# A helical minibinder against ThiS

The starting design is an 86-residue helical minibinder set against ThiS, a small sulfur-carrier protein of thiamine biosynthesis.

Target sequence: MIEILINGEKNNFESSVSISELIIIKNLENLSVAVALNSEIINKSDFNVTFIKEGDKLDIVKPVGGG

Starting binder: MSELQKFILDKLEKIKGKSIKEKMKILKSVMDKELKKYKKEDVLNASEEIKGKLFEDFDEKDDEEQKEIGSRAVVLRMYIKQYLNQ

Predicted starting complex, target first:
């Protein structure tokens, strides 16, 4: 189990996943999104090679609603 | 654009090129007093409109520009969340 913060809220994953996979899990694949991992913007081209780990902080912004 | 939207957009343009940490520090210093002139609902609504404007044609921009837009969008979300929760 990996616990991370996404937009300030605790999220648990069975194992490490890439940012690309996390986008799919959160149903965000059809949106333009901005992602910061531990206060560093992750380029979209790097989503598939960037992996979450225990204690990571992820900030995801989408163009509509709730954040 | 409303006066509030113009204010927010102006401050976001002035922090281009800075780190997320520095952007956040600057936004706190320049926005806290001015936003108190508005209802929290109006602040939220204006920030959502500006967030939408930041993402206009986002997928058509190069990686460097997408990174800068993303940085400003993330900081705006972080700042507004903290501001509205105080």
């Amino acid at each position: 189990m990996i616990e991370i913060l996404i937009n300030g809220e605790k999220n648990n994953f069975e194992s490490s996943v890439s940012i690309s996979e996390l986008i799919i899990i959160k149903n965000l694949e059809n949106l333009s999104v901005a992602v910061a991992l531990n206060s560093e913007i992750i380029n979209k081209s790097d989503f598939n090679v960037t992996f979450i780990k225990e204690g990571d902080k992820l900030d995801i912004v989408k163009p509509v609603g709730g954040g | 654009m409303s006066e509030l939207q113009k204010f927010i957009l102006d401050k976001l343009e002035k922090i281009k090129g800075k780190s997320i940490k520095e952007k956040m520090k600057i936004l706190k210093s320049v926005m806290d007093k001015e936003l108190k002139k508005y209802k929290k609902e109006d602040v939220l609504n204006a920030s959502e409109e500006i967030k939408g404007k930041l993402f206009e044609d986002f997928d058509e921009k190069d990686d460097e520009e997408q990174k800068e837009i993303g940085s400003r969008a993330v900081v705006l979300r972080m700042y507004i969340k903290q501001y509205l929760n105080q």

Binder helix 4 lies across the target's strands at A36, D59 and V61, reaching target I41 on one side and N7 on the other. Helix 3 meets the target around P63, and helix 2 contributes I20 beside target S39 and I41. All structures and binding effects here are computed, not measured, and may be mistaken.

Each design changes the template, meaning the best binder so far, and is compared with it. Changed residues always belong to the binder.

## Helices 3 and 4 across the target's face

The first design is E48Y+K67I+V74W. Binder E48 grazes target V64 and G65, K67 rests on target I41, and V74 covers target A36, D59 and V61. The combination is predicted to hurt binding. W74 spreads onto target S39 and I41 while binder I20 loses both, so the large ring may displace a useful neighbor.

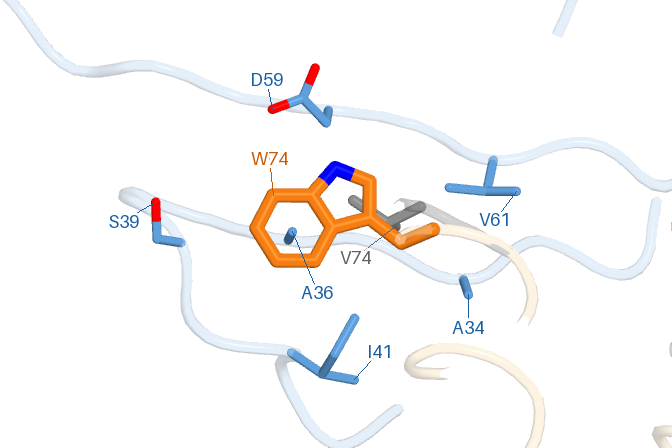
V74W is shown near target A36, S39, I41 and V61, with the old side chain gray, the new one orange and target residues blue. Only one of the repeated predictions is pictured each time, with dashes for its possible hydrogen bonds; the text follows the consensus of the predictions, so the two can differ.

Next comes K51E+F55N+M78W. Binder K51 hydrogen-bonds to the backbone of target K62, F55 lies over target S32 to A34 and V61 to P63, and M78 skims target K57 and D59. The predicted outcome is a steep decline, with no reliable placement of the binder. Losing the broad phenyl ring is a plausible cause, though the changes cannot be separated.

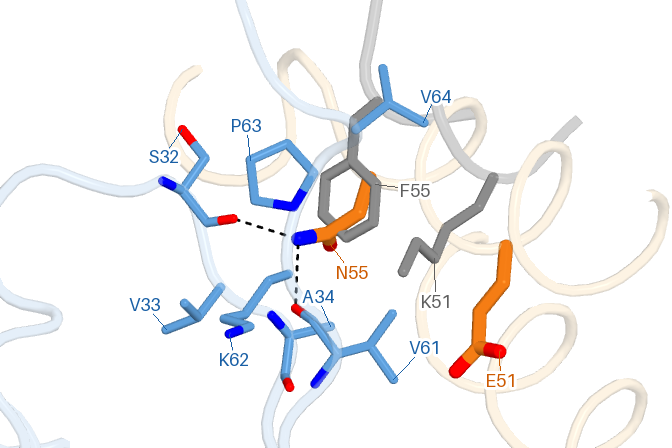
F55N and K51E appear beside target S32 to A34 and V61 to V64.

S71Y replaces a small serine that touches target I41. Owing to this change, the modelled complex weakens. The tyrosine hydrogen-bonds to target E40 and the I41 backbone, but binder I20 loses I41. The new bonds apparently do not pay for the added bulk.

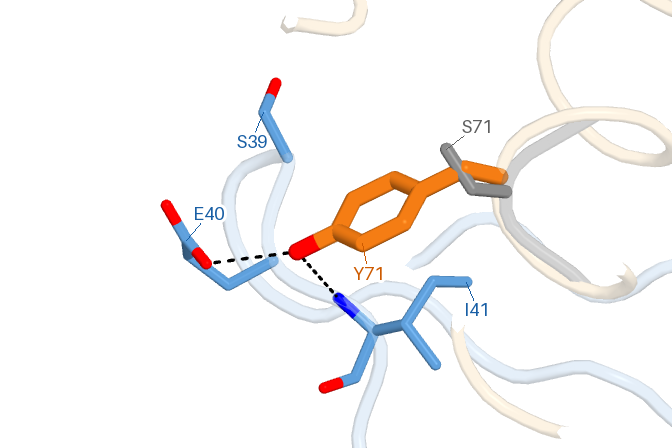
S71Y is drawn with target S39, E40 and I41.

G70I+S71Q alters that serine and the adjacent glycine, which only brushes target A34 and I41. The pair probably leaves the binder holding far less tightly, and the computation finds no convincing pose. Two larger side chains may keep helix 4 from settling.

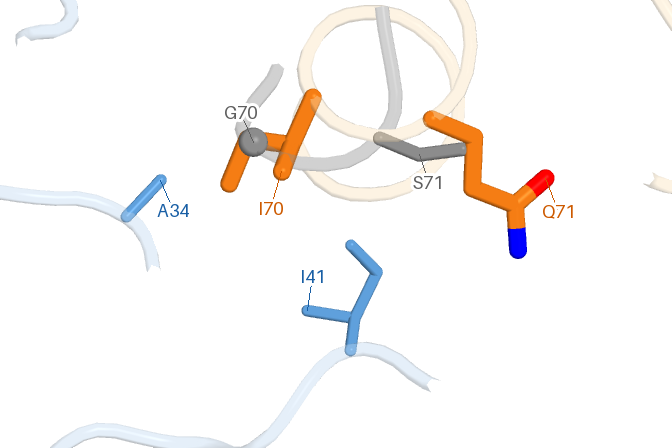
G70I and S71Q are shown by target A34 and I41.

F55Y+D63Y+K81R changes the ring over target V61 to P63, an aspartate barely reaching target N43 and S45, and a lysine bonded to the target's N7 backbone. Under these changes, predicted affinity falls sharply. No dependable pose remains to show why.

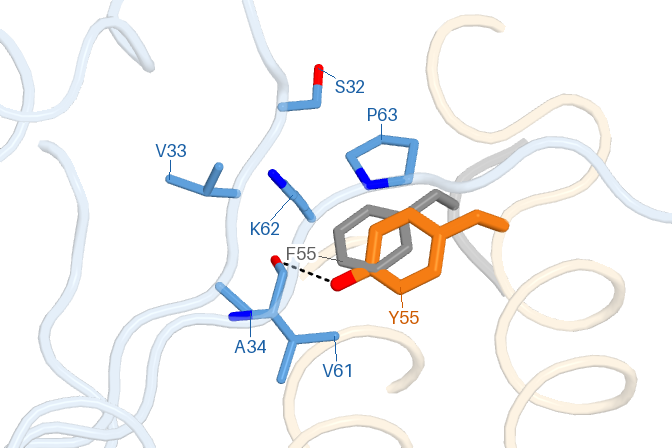
F55Y appears with target S32 to A34 and V61 to P63.

## Around target A34, I41 and V61

G70A adds a methyl group where glycine scarcely meets target A34 and I41. It is predicted to help binding and becomes the template. Alanine now sits against both residues, although binder R77 loses its bond to the target's N7 backbone. A methyl probably fills a gap too shallow for isoleucine, and alanine also favors helix formation.

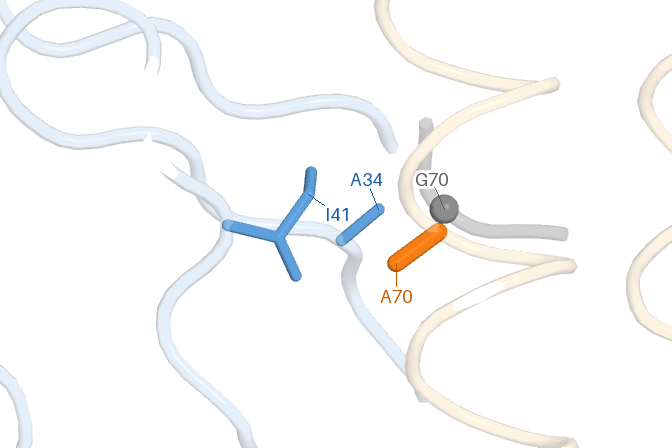
G70A is shown beside target A34 and I41.

K67I is now tried alone, replacing the lysine on target I41. The computed outcome is essentially no change, so the template stays. Isoleucine keeps I41 and adds target N43. This tolerance hints that the first design suffered from its other changes.

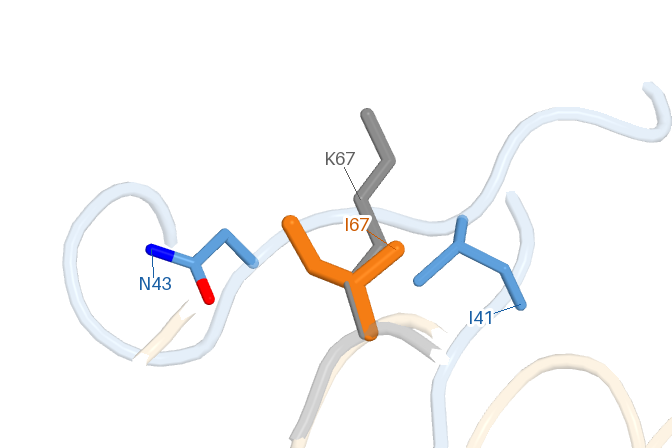
K67I is drawn with target I41 and N43.

In E48K+K51E+S71T, binder E48 starts at the fringe of target G65 and G66, K51 contacts target V61 and the K62 backbone, and S71 touches target I41. The modelled complex weakens greatly. K48 reaches target V64 and T71 keeps I41, but E51 loses the backbone bond and most of its contact. Glutamate may suit this largely nonpolar spot poorly, though it is not tested alone.

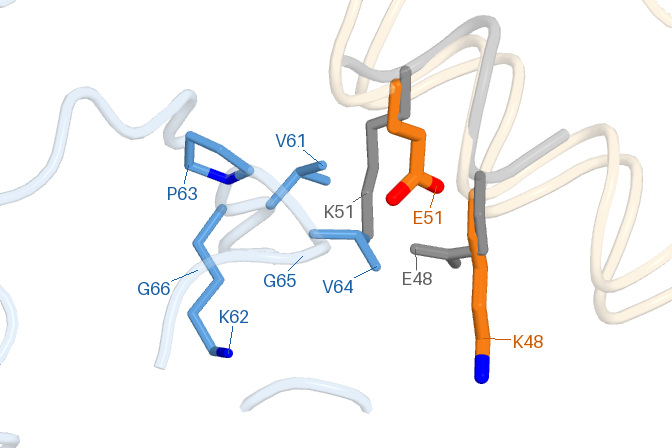
K51E and E48K appear along target V61 to G66.

F7Y+V74I+R77F changes F7, which has no lasting target contact, V74 on target A34, A36 and V61, and R77 on target N7 and V61. The binder probably holds less tightly. I74 touches more of the target, but binder I20 loses target S39 and A73 loses target V61. Extra bulk may again unseat neighbors.

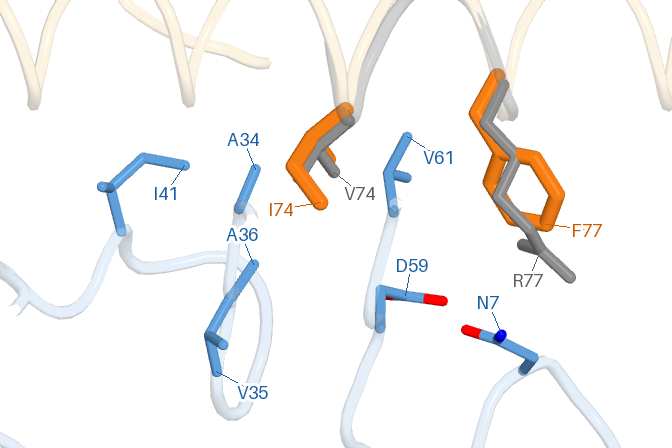
V74I and R77F are shown with target N7, A34 to A36, I41, D59 and V61.

F55V+R77L shrinks the ring spanning target S32 to A34 and V61 to P63, along with the arginine on target N7 and V61. Predicted affinity drops steeply. V55 gives up S32 to A34, and L77 gives up N7. Binder F58 picks up target V33 and A34, apparently without making up the loss.

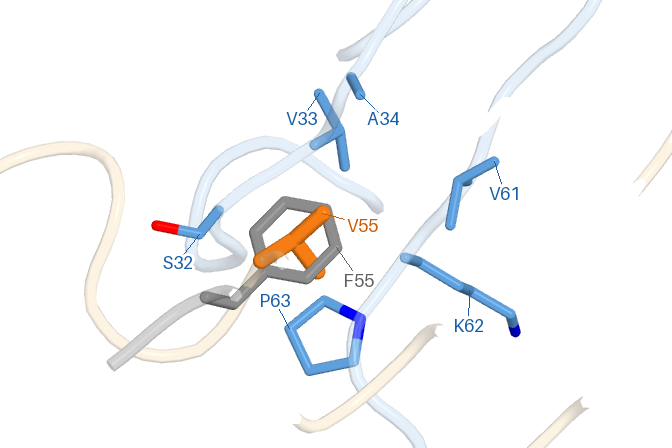
F55V is drawn against target S32 to A34 and V61 to P63.

## The flanks at target V64, N7 and D59

G52N+R77Q+M78R changes a glycine grazing target P63, the arginine on target N7 and V61, and a methionine with no persistent contact. The set is predicted to help binding and is carried forward. N52 hydrogen-bonds to the target's V64 backbone, and Q77 to target N7 and the I60 backbone. R78 bonds to target S39 and forms a salt bridge with target D59. Well-matched polar groups likely outweigh the loss of binder K51's backbone bond, but no one change can take the credit.

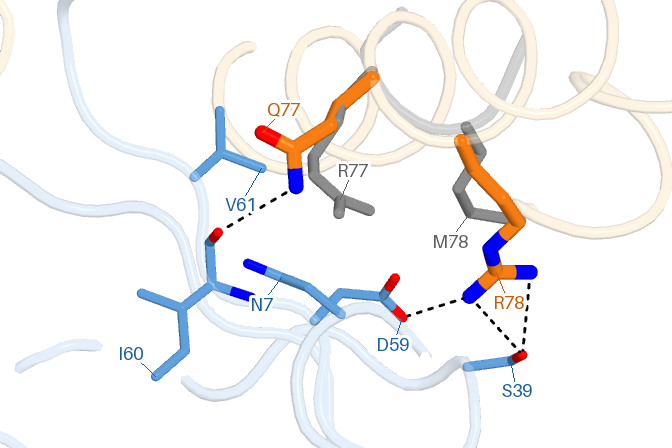
R77Q and M78R appear with target N7, S39 and D59 to V61.

F55V+S71F removes the ring over target S32 to A34 and V61 to P63, and replaces the serine on target I41. The predicted result is a large decline. V55 retains only P63, while F71 finds no new partner. Lost coverage and crowding could both contribute.

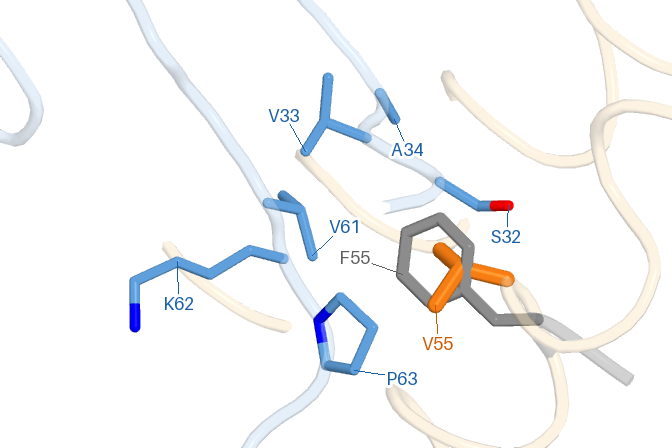
F55V is shown near target S32 to A34 and V61 to P63.

N52H+F55Y alters the asparagine bonded to the target's V64 backbone and that same broad phenylalanine. The modelled complex weakens. H52 trades its bond for a backbone-to-backbone one with target P63, and Y55 keeps only target S32 and P63. Even an added hydroxyl may disturb the ring's fit.

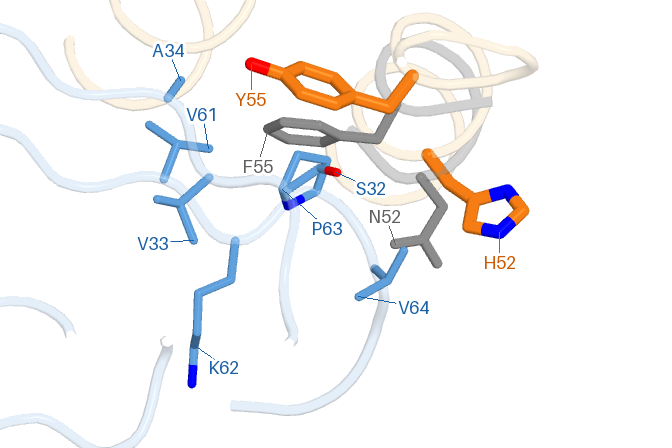
F55Y and N52H are drawn with target S32 to A34 and V61 to V64.

V74E+R78M changes the valine on target A36, D59 and V61, and the arginine bonded to target S39 and D59. Binding probably loosens. E74 brings negative charge close to target D59 while M78 gives up the salt bridge, so repulsion likely replaces attraction.

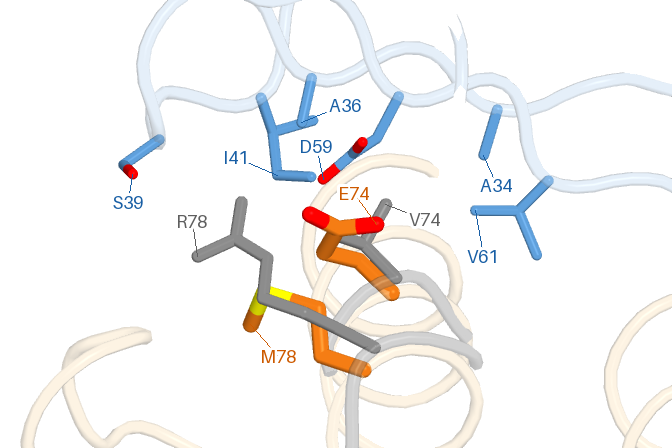
V74E and R78M appear near target A36, S39, D59 and V61.

I20T+Q77F replaces the isoleucine on target S39 and I41, and the glutamine bonded to target N7 and I60. Predicted affinity goes down. T20 barely reaches its partners, and F77 touches target N7 and V61 but cannot make glutamine's hydrogen bonds. Either loss could matter.

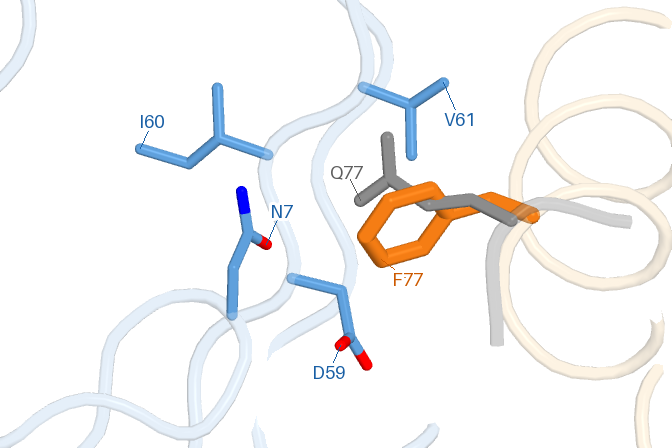
Q77F is shown with target N7 and D59 to V61.

K81R replaces the lysine bonded to the target's N7 backbone. It is predicted to neither help nor hurt binding, and is not kept. Arginine rests against N7 without the bond, suggesting that this bond contributes little.

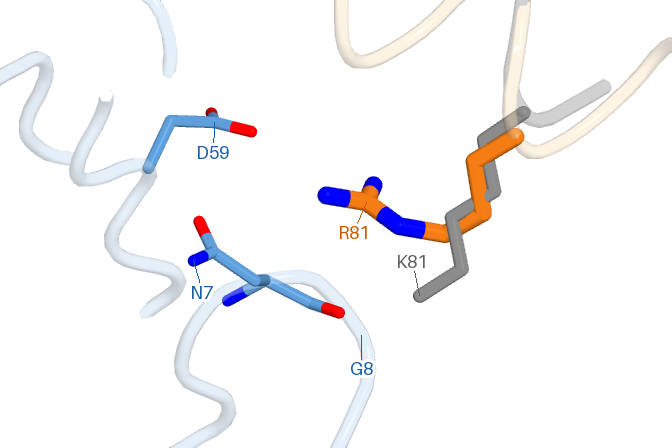
K81R is drawn beside target N7, G8 and D59.

I20T+Q77Y+R78Y changes the isoleucine on target S39 and I41, the glutamine at target N7 and I60, and the arginine at target S39 and D59. The computed outcome is a decline. The tyrosines hydrogen-bond to N7 and D59, but the I60 bond and salt bridge disappear, and T20 again falls short. Hydroxyl groups seem incomplete substitutes here.

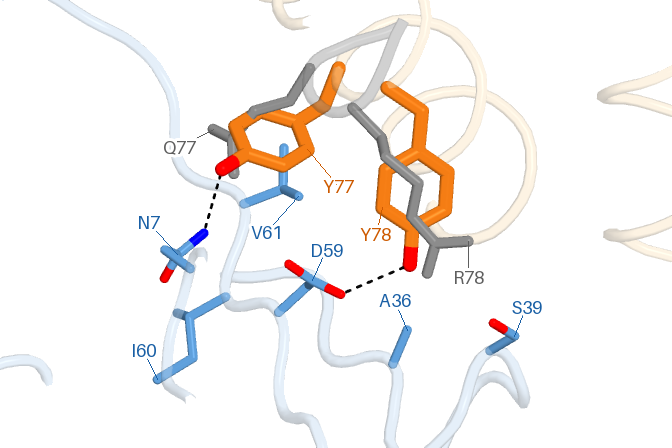
Q77Y and R78Y appear with target N7, S39 and D59 to V61.

R78E reverses the charge of the residue bonded to target S39 and D59. The modelled complex weakens. Both links vanish and glutamate faces the aspartate. As a lone change, this is the clearest sign that positive charge suits position 78.

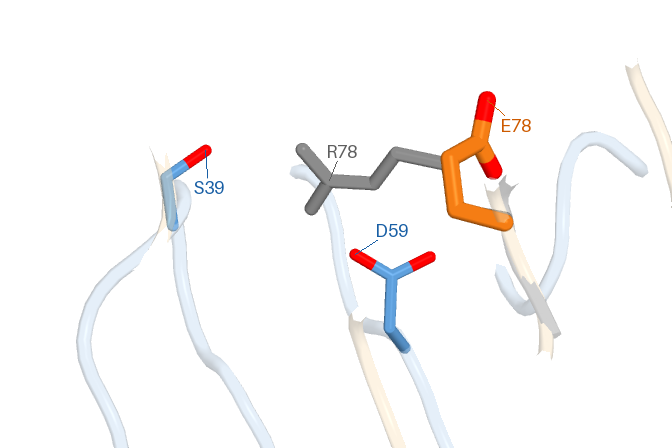
R78E is shown by target S39 and D59.

## The nonpolar patch at target V61

K51I+A73L changes a lysine now only skimming target V61, K62 and V64, and an alanine on target V61. The binder probably holds more tightly, and this becomes the template. L73 spans target A34 and V61, while binder F55 lets go of A34 and I51 makes little contact. Better nonpolar filling by leucine is plausible, but neither change is tested alone.

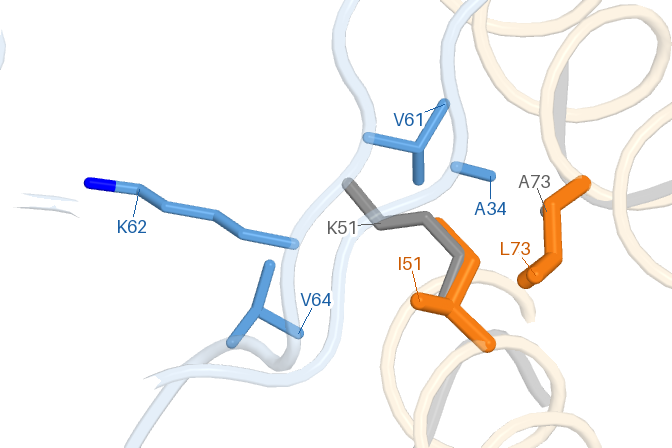
A73L and K51I are drawn with target A34, V61, K62 and V64.

## The whole interface

The best design overall carries K51I+G52N+G70A+A73L+R77Q+M78R. It is predicted to bind far better than the start, with a confidently modelled interface.

Final binder: MSELQKFILDKLEKIKGKSIKEKMKILKSVMDKELKKYKKEDVLNASEEIINKLFEDFDEKDDEEQKEIASRLVVLQRYIKQYLNQ

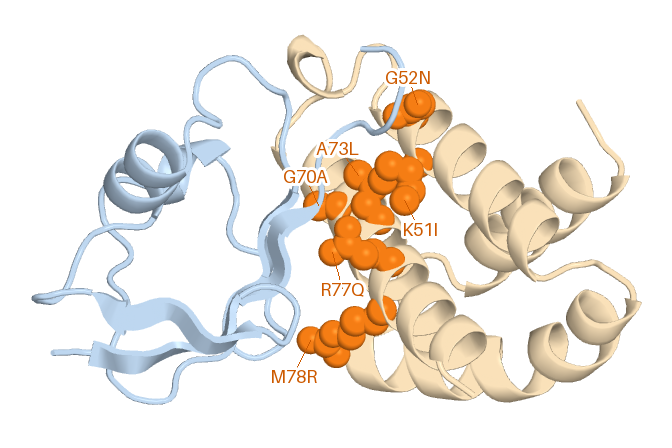
The final complex shows the target in pale blue, the binder in pale orange and the side chains that differ from the start as orange spheres.

The predictions favor a closely fitted nonpolar center over target A34, A36, I41, V61 and P63. The binder supplies it with phenylalanine at 55, alanine at 70, leucine at 73 and valine at 74, flanked by isoleucine at 20 and a small serine at 71. Around that center, they favor polar partners: asparagine at 52 for the target's V64 backbone, glutamine at 77 for target N7 and the I60 backbone, and arginine at 78 for target S39 and D59. Positions 67 and 81 tolerate the substitutions tried.

They disfavor replacing F55, adding bulk at 71 or 74, going as large as isoleucine at 70, and placing glutamate at 51 or near target D59. Much of this rests on combined changes, so the evidence is firmest for alanine at 70, against tyrosine at 71, and for arginine over glutamate at 78.